The target was an RNA polymerase sigma-70 region 2 domain-containing protein from Flavobacteriales.

Target sequence: MSNDAYFIEGLRTGRETVLQEIYDQFFSKVRTFVIQNKGNTTDAEDVFHNALIQLYIRLKNRQLTINSSFEAYLFTTCKNLWRRELNKKRVTKTLVVELEDKETENAFALLEQEQWELYIQKFQLLSENCRKVLTLLFNGTSYDEIVETFSYSSKVVARQRVFKCKAKLTKLIKEDAKFSKIKKL

Starting minibinder sequence: MDEELEELLSKLDPSLLKEVEKHDKRFEKTFFKILKKYKKKNDKIDESMLNAIYDFWKPLRQVRLFNYAKKLLSKYGGGEVGFYYILN

This is the structural model for those sequences.
Amino acid sequence: MSNDAYFIEGLRTGRETVLQEIYDQFFSKVRTFVIQNKGNTTDAEDVFHNALIQLYIRLKNRQLTINSSFEAYLFTTCKNLWRRELNKKRVTKTLVVELEDKETENAFALLEQEQWELYIQKFQLLSENCRKVLTLLFNGTSYDEIVETFSYSSKVVARQRVFKCKAKLTKLIKEDAKFSKIKKL
Amino acid sequence: MDEELEELLSKLDPSLLKEVEKHDKRFEKTFFKILKKYKKKNDKIDESMLNAIYDFWKPLRQVRLFNYAKKLLSKYGGGEVGFYYILN
């Protein structure tokens, strides 16, 4: 089965594993296009999922046969949907909405930089064991692997250790005077 | 997917779980807006097609939530203080 046929059939039948693979392989390109064209990541997510819904409907209605690249068709659908959304933004909300969006993104980027710098300073103050276990957790390592890697007796013990390490890091961050300036989730 | 999503969510502190809930609610509103437009453009939608579209939403929602939660964990380390962890 070709990759195109695999993606088309998975989309047509709504298979979660295939939908996740479609996201993994194709979302980044769509996100880049949307961001380069006055959007943000949330916009890209909306466009991407809307495109999948529209393709699903067309495939179920037999209104669509994809004879070429599935990726090319999906990307073109996403581009057309985003261009339509840009039209709505210009007509409905013009300079004020765009200015607020840019100001919000800039403020968020600055806040993230300060949070990152404070995090790194305090993360280095943690014990070696805390640094290792939190590094694996934040990289998405499963609790099963964490249990094996650190020879914990159970996932419950591993979760308890993670909780304690997070609490230590949180305390160090919150005790720093810079935290009050950063304040927010 | 359900077990993987549950494990991922278990790594997020309550404030980030609330962000996942907000994202989920926003996606639900967006989906029904799309569905409303589809119904408006198609005079002859039968019940079978509507049911299929609703059934498609479920796996799509799981994928969206999974990737959003992954992003929150990577960006904020699962913590209320919103710390960020840069991967190698």

All structures and outcomes described here came from computational prediction, and none was measured.

## Trial 1: Phe66

With tyrosine in place of the binder's Phe66, the design ranked about the same. Either ring lay against the target's Gln20, and although the binder moved somewhat, the added hydroxyl found no partner. The starting sequence remained the working design.

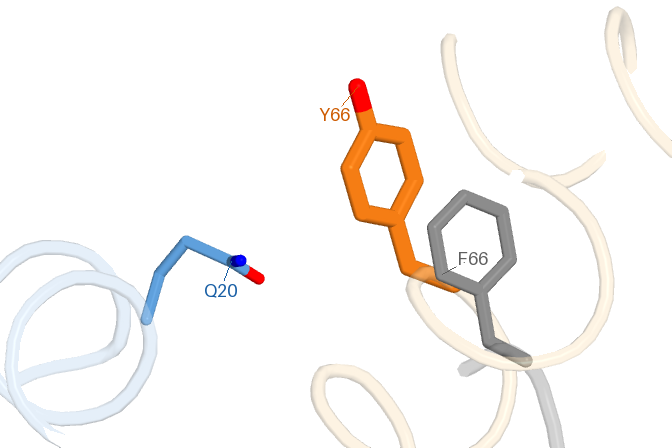
Tyrosine in place of Phe66 near Gln20, with the old side chain gray, the new one orange and target residues blue. In every panel, a dashed line is a polar contact in that particular model; only those that persist from model to model count as bonds in the text.

## Trial 2: Thr30

Leucine in place of Thr30 came out ahead in the prediction. In the binder's second helix, threonine had only grazed the target's Asp46, whereas leucine rested against it. The longer side chain probably filled spare room, outweighing the loss of a hydrogen bond between binder Arg64 and target His49. Leu30 entered the working design.

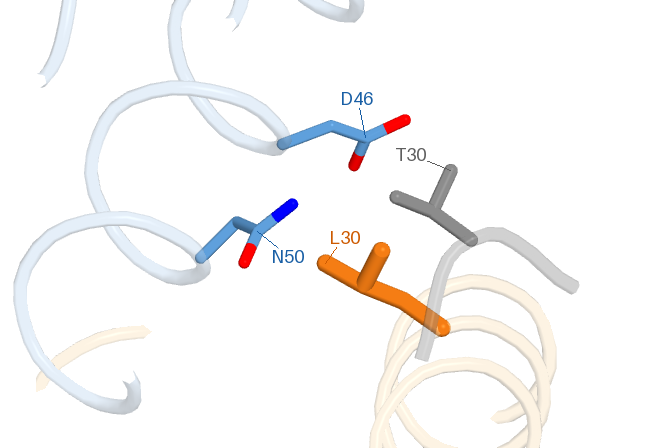
Leucine in place of Thr30, with the target's Asp46 and Asn50.

## Trial 3: Tyr68 and Gly79

Aspartate in place of Tyr68, together with alanine in place of Gly79, ranked far worse. Tyr68 had brushed the target's Glu45, and aspartate put a negative charge beside that acidic residue. Ala79, in the binder's tail, gained contact with target Trp116 and Tyr119. Charge repulsion was a plausible cause, as was losing glycine's flexibility. Neither substitution was kept.

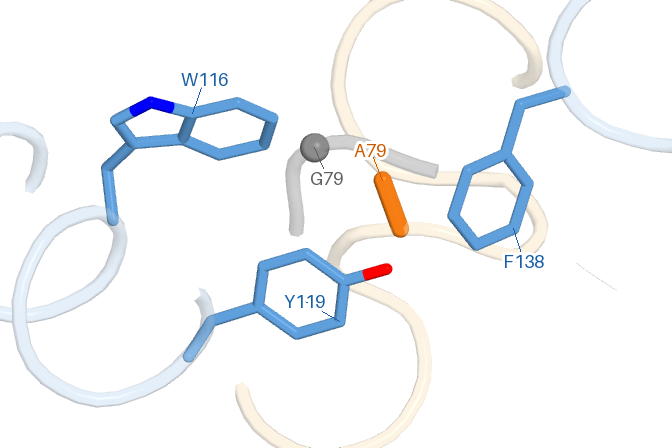
Alanine in place of Gly79, with the target's Trp116, Tyr119 and Phe138.

## Trial 4: Asp13

Serine in place of Asp13 made a better predicted binder. The loop aspartate had been in marginal contact with the target's Lys166, while serine had no consistent partner. The binder repositioned, and its Leu87 met target Phe179. Shedding a charge may have suited this largely acidic surface, but the local contacts did not explain the gain. Ser13 was carried forward.

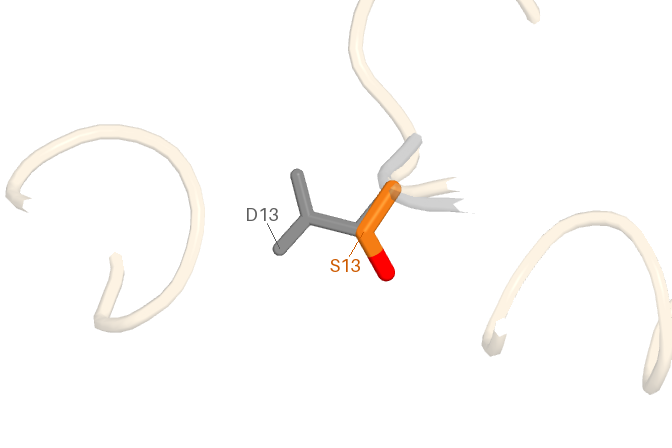
Serine in place of Asp13, with the old binder overlaid on the new pose and no target residue near enough to draw.

## Trial 5: Ile34 and Phe56

The design ranked lower with threonine in place of Ile34 and tyrosine in place of Phe56. Thr34 still touched the target's Ile53 and now hydrogen-bonded to Asn50. Phe56 had nestled among target Leu11, Gly14, Leu19, Leu52, Ile53 and Tyr56, of which the tyrosine retained only Gly14 and Tyr56. That greasy pocket probably accommodated a hydroxyl poorly, though Thr34 could have contributed. Both were discarded.

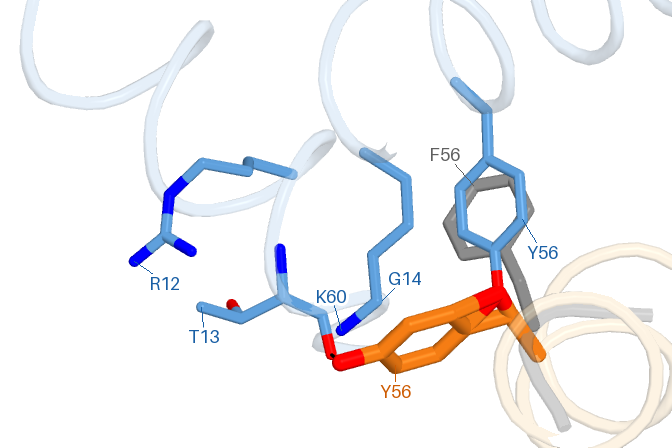
Tyrosine in place of Phe56, with target Arg12, Thr13, Gly14, Tyr56 and Lys60, and the old binder overlaid on the new pose.

## Trial 6: His23 and Ser74

Tyrosine in place of His23, combined with proline in place of Ser74, came out far behind in the prediction. The tyrosine preserved histidine's hydrogen bond to the target's Glu45. Ser74 had lacked a partner, and proline merely skimmed target Phe138 and Asn139. Binder Phe27 and Ile34 both lost contact with target Ile53. Proline may have distorted the third helix, since it cannot donate a backbone hydrogen bond. The pair was dropped.

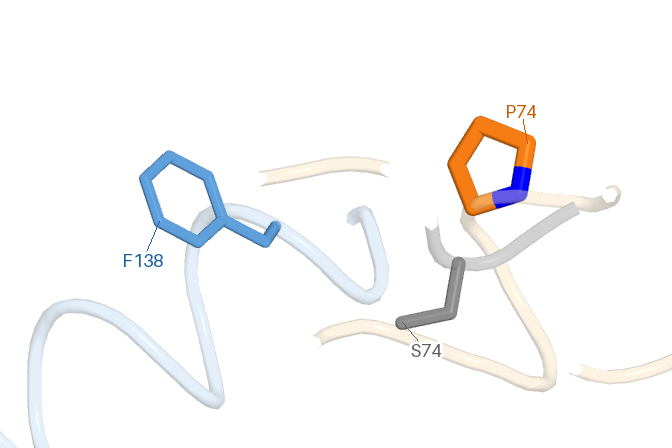
Proline in place of Ser74 near target Phe138, with the old binder overlaid on the new pose.

## Trial 7: Phe31

Methionine in place of Phe31 left the ranking essentially unchanged. Both hydrophobic side chains only just reached the target's Ile53, suggesting that little depended on the ring. The working design retained phenylalanine.

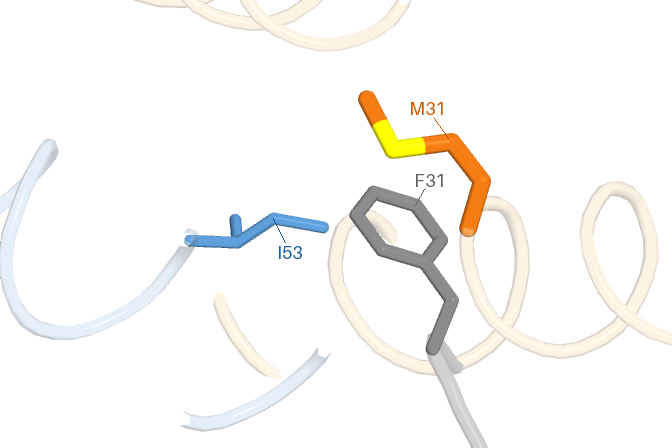
Methionine in place of Phe31, with the target's Ile53.

## Trial 8: Glu19 and Lys29

A design with leucine in place of Glu19 and arginine in place of Lys29 ranked higher. Neither original residue, both in the second helix, had engaged the target. Arg29 did not either, but the new leucine met target Phe108 as the binder shifted. This hydrophobic contact was the more obvious explanation, although the substitutions were never separated. Both joined the working design.

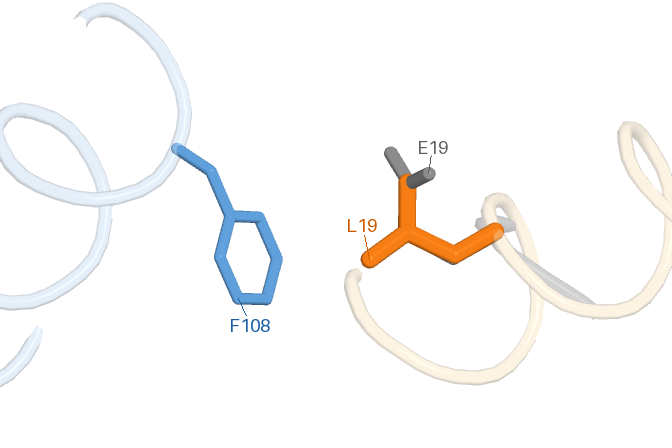
Leucine in place of Glu19 near target Phe108, with the old binder overlaid on the new pose.

## Trial 9: Tyr38 and Phe83

Tryptophan in place of Tyr38 and tyrosine in place of Phe83 together ranked level with the working design. Trp38 leaned on the target's Ile57, as tyrosine had. In the tail, Phe83 had no regular partner at this stage, and Tyr83 only brushed target Trp116. The larger side chains apparently added little, and neither was adopted.

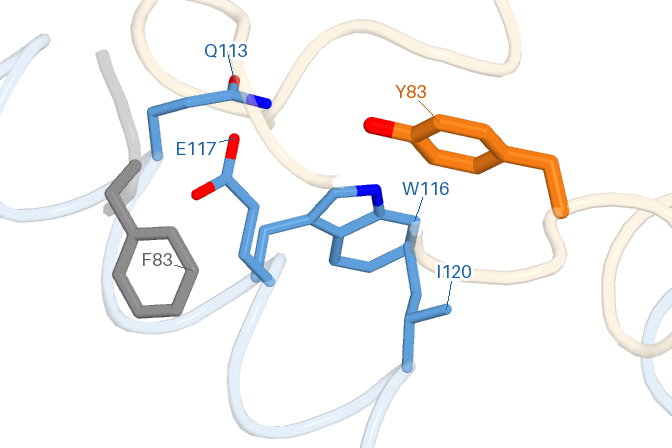
Tyrosine in place of Phe83, with target Gln113, Trp116, Glu117 and Ile120, and the old binder overlaid on the new pose.

## Trial 10: Leu12

Glutamate in place of Leu12 gave a far poorer predicted binder. The loop leucine had made no lasting contact with the target, and the variant could not be placed reliably, so contacts offered no explanation. Leucine may have supported the binder's own fold. It stayed in the working design.

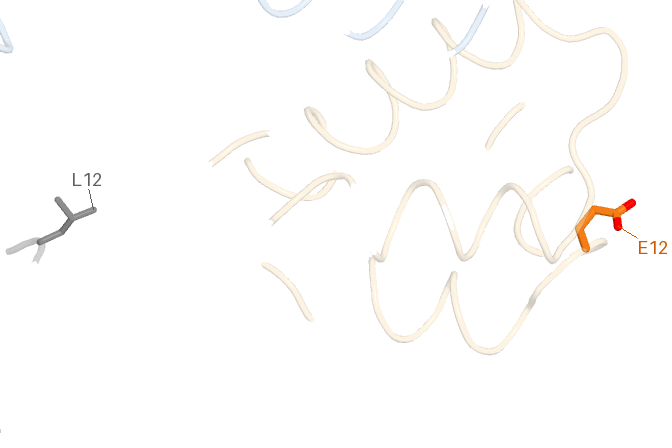
Glutamate in place of Leu12, with the variant overlaid on the earlier pose and no target residue near enough to draw.

## Trial 11: Asn67 and Tyr84

With tryptophan in place of Asn67 and leucine in place of Tyr84, the design ranked much lower. Asn67 had touched the target's Tyr23 and hydrogen-bonded to Gln20. Tryptophan lay against target Tyr23, Phe27 and Glu45 but gave up that bond, while Leu84 loosened the tail's contact with target Gln115. Extra bulk seemingly could not make up for these losses, and both substitutions were rejected.

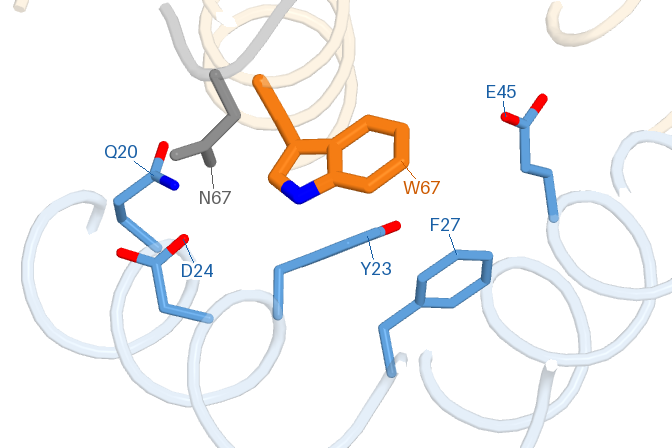
Tryptophan in place of Asn67, with the target's Gln20, Tyr23, Asp24, Phe27 and Glu45.

## Trial 12: Pro59 and Val81

Serine in place of Pro59, along with asparagine in place of Val81, came out ahead in the prediction. Proline, within the third helix, had rested on the target's Glu16 and Leu19. Serine kept Glu16 and hydrogen-bonded to the backbone of target Gly14. Val81 had grazed target Glu112, whereas Asn81 formed a backbone hydrogen bond with Glu114.

The binder also resettled. Its residues 10 to 12 gained backbone hydrogen bonds with target Gln113 and Trp116, while its Leu19 left target Phe108. A more relaxed helix or a better seated tail could have been responsible. Both substitutions were carried forward.

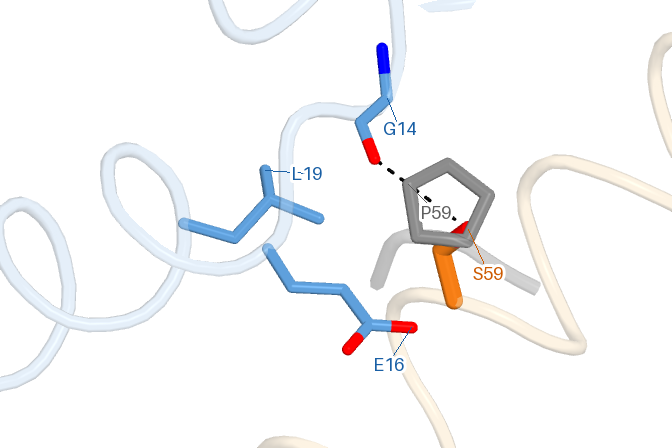
Serine in place of Pro59, with the target's Gly14, Glu16 and Leu19.

## Trial 13: Arg64

Glutamine in place of Arg64 ranked worse. Arginine had stretched along the target's Glu45, Asp46 and His49, forming a salt bridge with Asp46. The shorter, neutral glutamine reached only His49, and the backbone hydrogen bonds at binder residues 10 to 12 disappeared. This acidic patch appeared to favor a long, positive side chain, and Arg64 stayed.

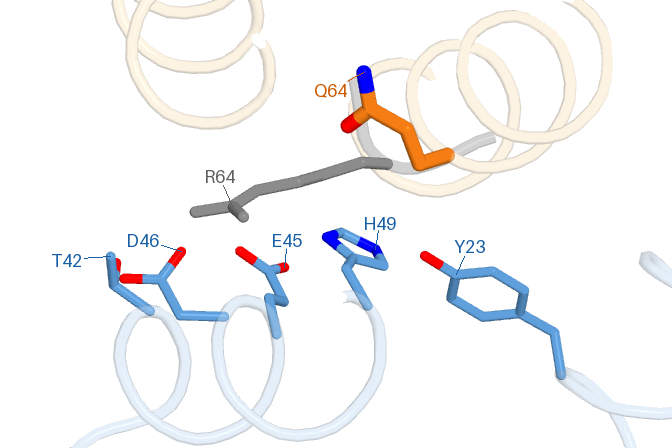
Glutamine in place of Arg64, with the target's Tyr23, Thr42, Glu45, Asp46 and His49.

## Trial 14: Asn67 and Lys75

Putting glutamine in place of Asn67 and glutamine in place of Lys75 produced a much poorer predicted binder. Gln67 still touched the target's Tyr23, but its hydrogen bond went to Asp24 instead of Gln20. Gln75 lost lysine's faint contact with target Leu110. Both replacements tried for Asn67 thus forfeited the Gln20 bond, hinting that asparagine's length mattered, though neither was tested alone. The working design was unchanged.

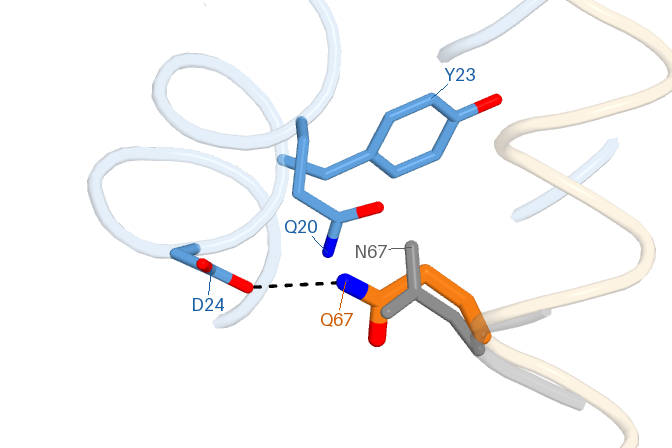
Glutamine in place of Asn67, with target Gln20, Tyr23 and Asp24, and the old binder overlaid on the new pose.

## Trial 15: Tyr85

Phenylalanine in place of Tyr85 made no real difference to the ranking. Tyrosine had touched the target's Glu112 and Gln115, with a backbone hydrogen bond to the latter, while phenylalanine held no consistent contact. These tail interactions therefore seemed dispensable. The substitution was not taken up.

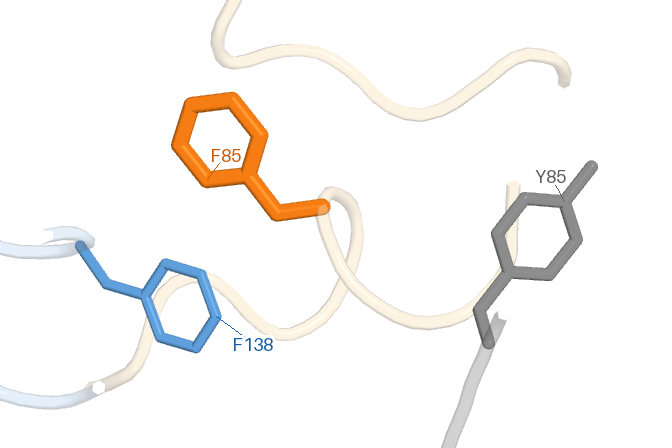
Phenylalanine in place of Tyr85 near target Phe138, with the old binder overlaid on the new pose.

## Trial 16: Ile34

The design fell far behind in the prediction with proline in place of Ile34. Isoleucine had lain against the target's Asn50 and Ile53. Proline kept only Ile53, and the binder adopted a different orientation. A smaller contact surface and a disrupted second helix were both likely costs, so Ile34 was retained.

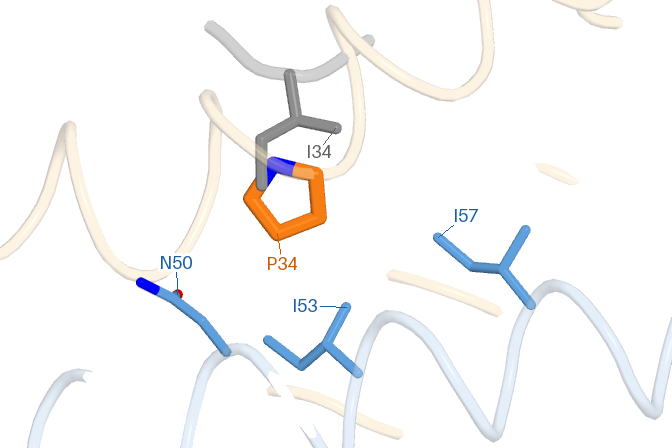
Proline in place of Ile34, with target Asn50, Ile53 and Ile57, and the old binder overlaid on the new pose.

## Trial 17: Lys37 and Leu73

Glutamate in place of Lys37, paired with methionine in place of Leu73, ranked about equally with the working design. Lysine had sat near the target's similarly positive Arg84, whereas glutamate formed salt bridges with Arg84 and Lys88. Met73 lost leucine's light contact with target Gln113 and Glu117, and the backbone bonds at binder residues 10 to 12 vanished. Gains and losses may have cancelled. Neither substitution was kept.

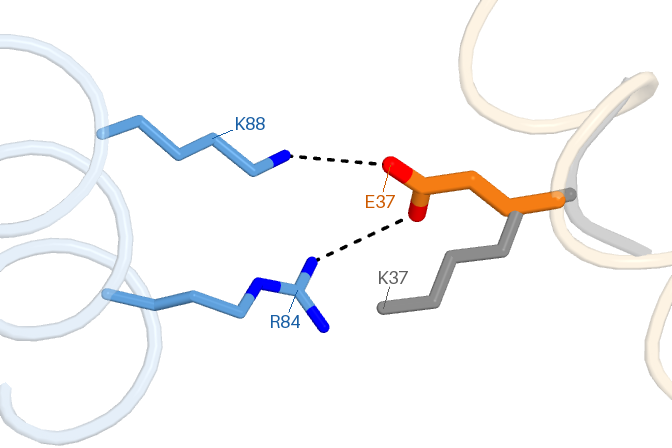
Glutamate in place of Lys37, with target Arg84 and Lys88, and the old binder overlaid on the new pose.

## Trial 18: Arg64 and Phe83

Glutamine in place of Arg64, this time with arginine in place of Phe83, ranked far lower. Gln64 again lacked the salt bridge to the target's Asp46. Phe83 had by now settled against target Gln115, Ile182 and Leu185, with a backbone hydrogen bond to Gln115, and arginine kept none of this. The drop exceeded that for Gln64 alone, suggesting that a charge suited this partly hydrophobic site poorly. Both were discarded.

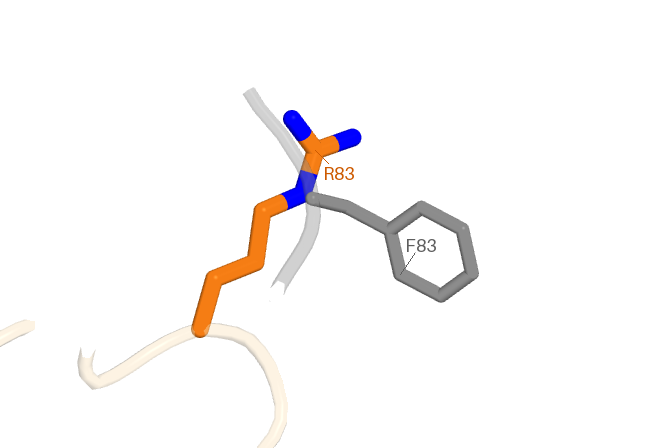
Arginine in place of Phe83, with the old binder overlaid on the new pose and no target residue near enough to draw.

## The final design and the target's preferences

The best design overall came from trial 12 and carried Ser13, Leu19, Arg29, Leu30, Ser59 and Asn81. It ranked far higher than the start, with a confidently predicted interface.

Final sequence: MDEELEELLSKLSPSLLKLVEKHDKRFERLFFKILKKYKKKNDKIDESMLNAIYDFWKSLRQVRLFNYAKKLLSKYGGGENGFYYILN

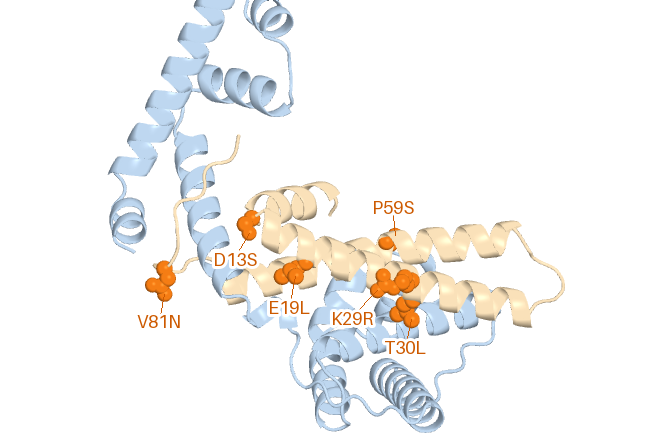
The final complex, with the target pale blue, the binder pale orange and side chains that differ from the start as orange spheres.

The predictions favored a hydrophobic center, with binder Phe56 in the pocket lined by target Leu11, Leu19, Leu52 and Ile53. Binder Phe27, Ile34, Tyr38, Met49 and Leu60 covered the adjoining stretch from target His49 to Ile57. Around this center, the favored binder residues were arginine at 64 and leucine at 30 beside target Asp46, asparagine at 67 for target Gln20, and serine at 59 for the backbone of target Gly14.

At a second patch, target residues 112 to 117 formed backbone hydrogen bonds with the binder's first loop and tail, although these came and went between variants. There the predictions favored an uncharged residue at binder position 13 and an aromatic ring at 83.

They disfavored losing Arg64's charge, replacing Leu12 with glutamate and introducing proline into the helices. On the weaker evidence of paired substitutions, they also argued against a hydroxyl on Phe56, a larger residue at 67 and an acidic residue facing target Glu45.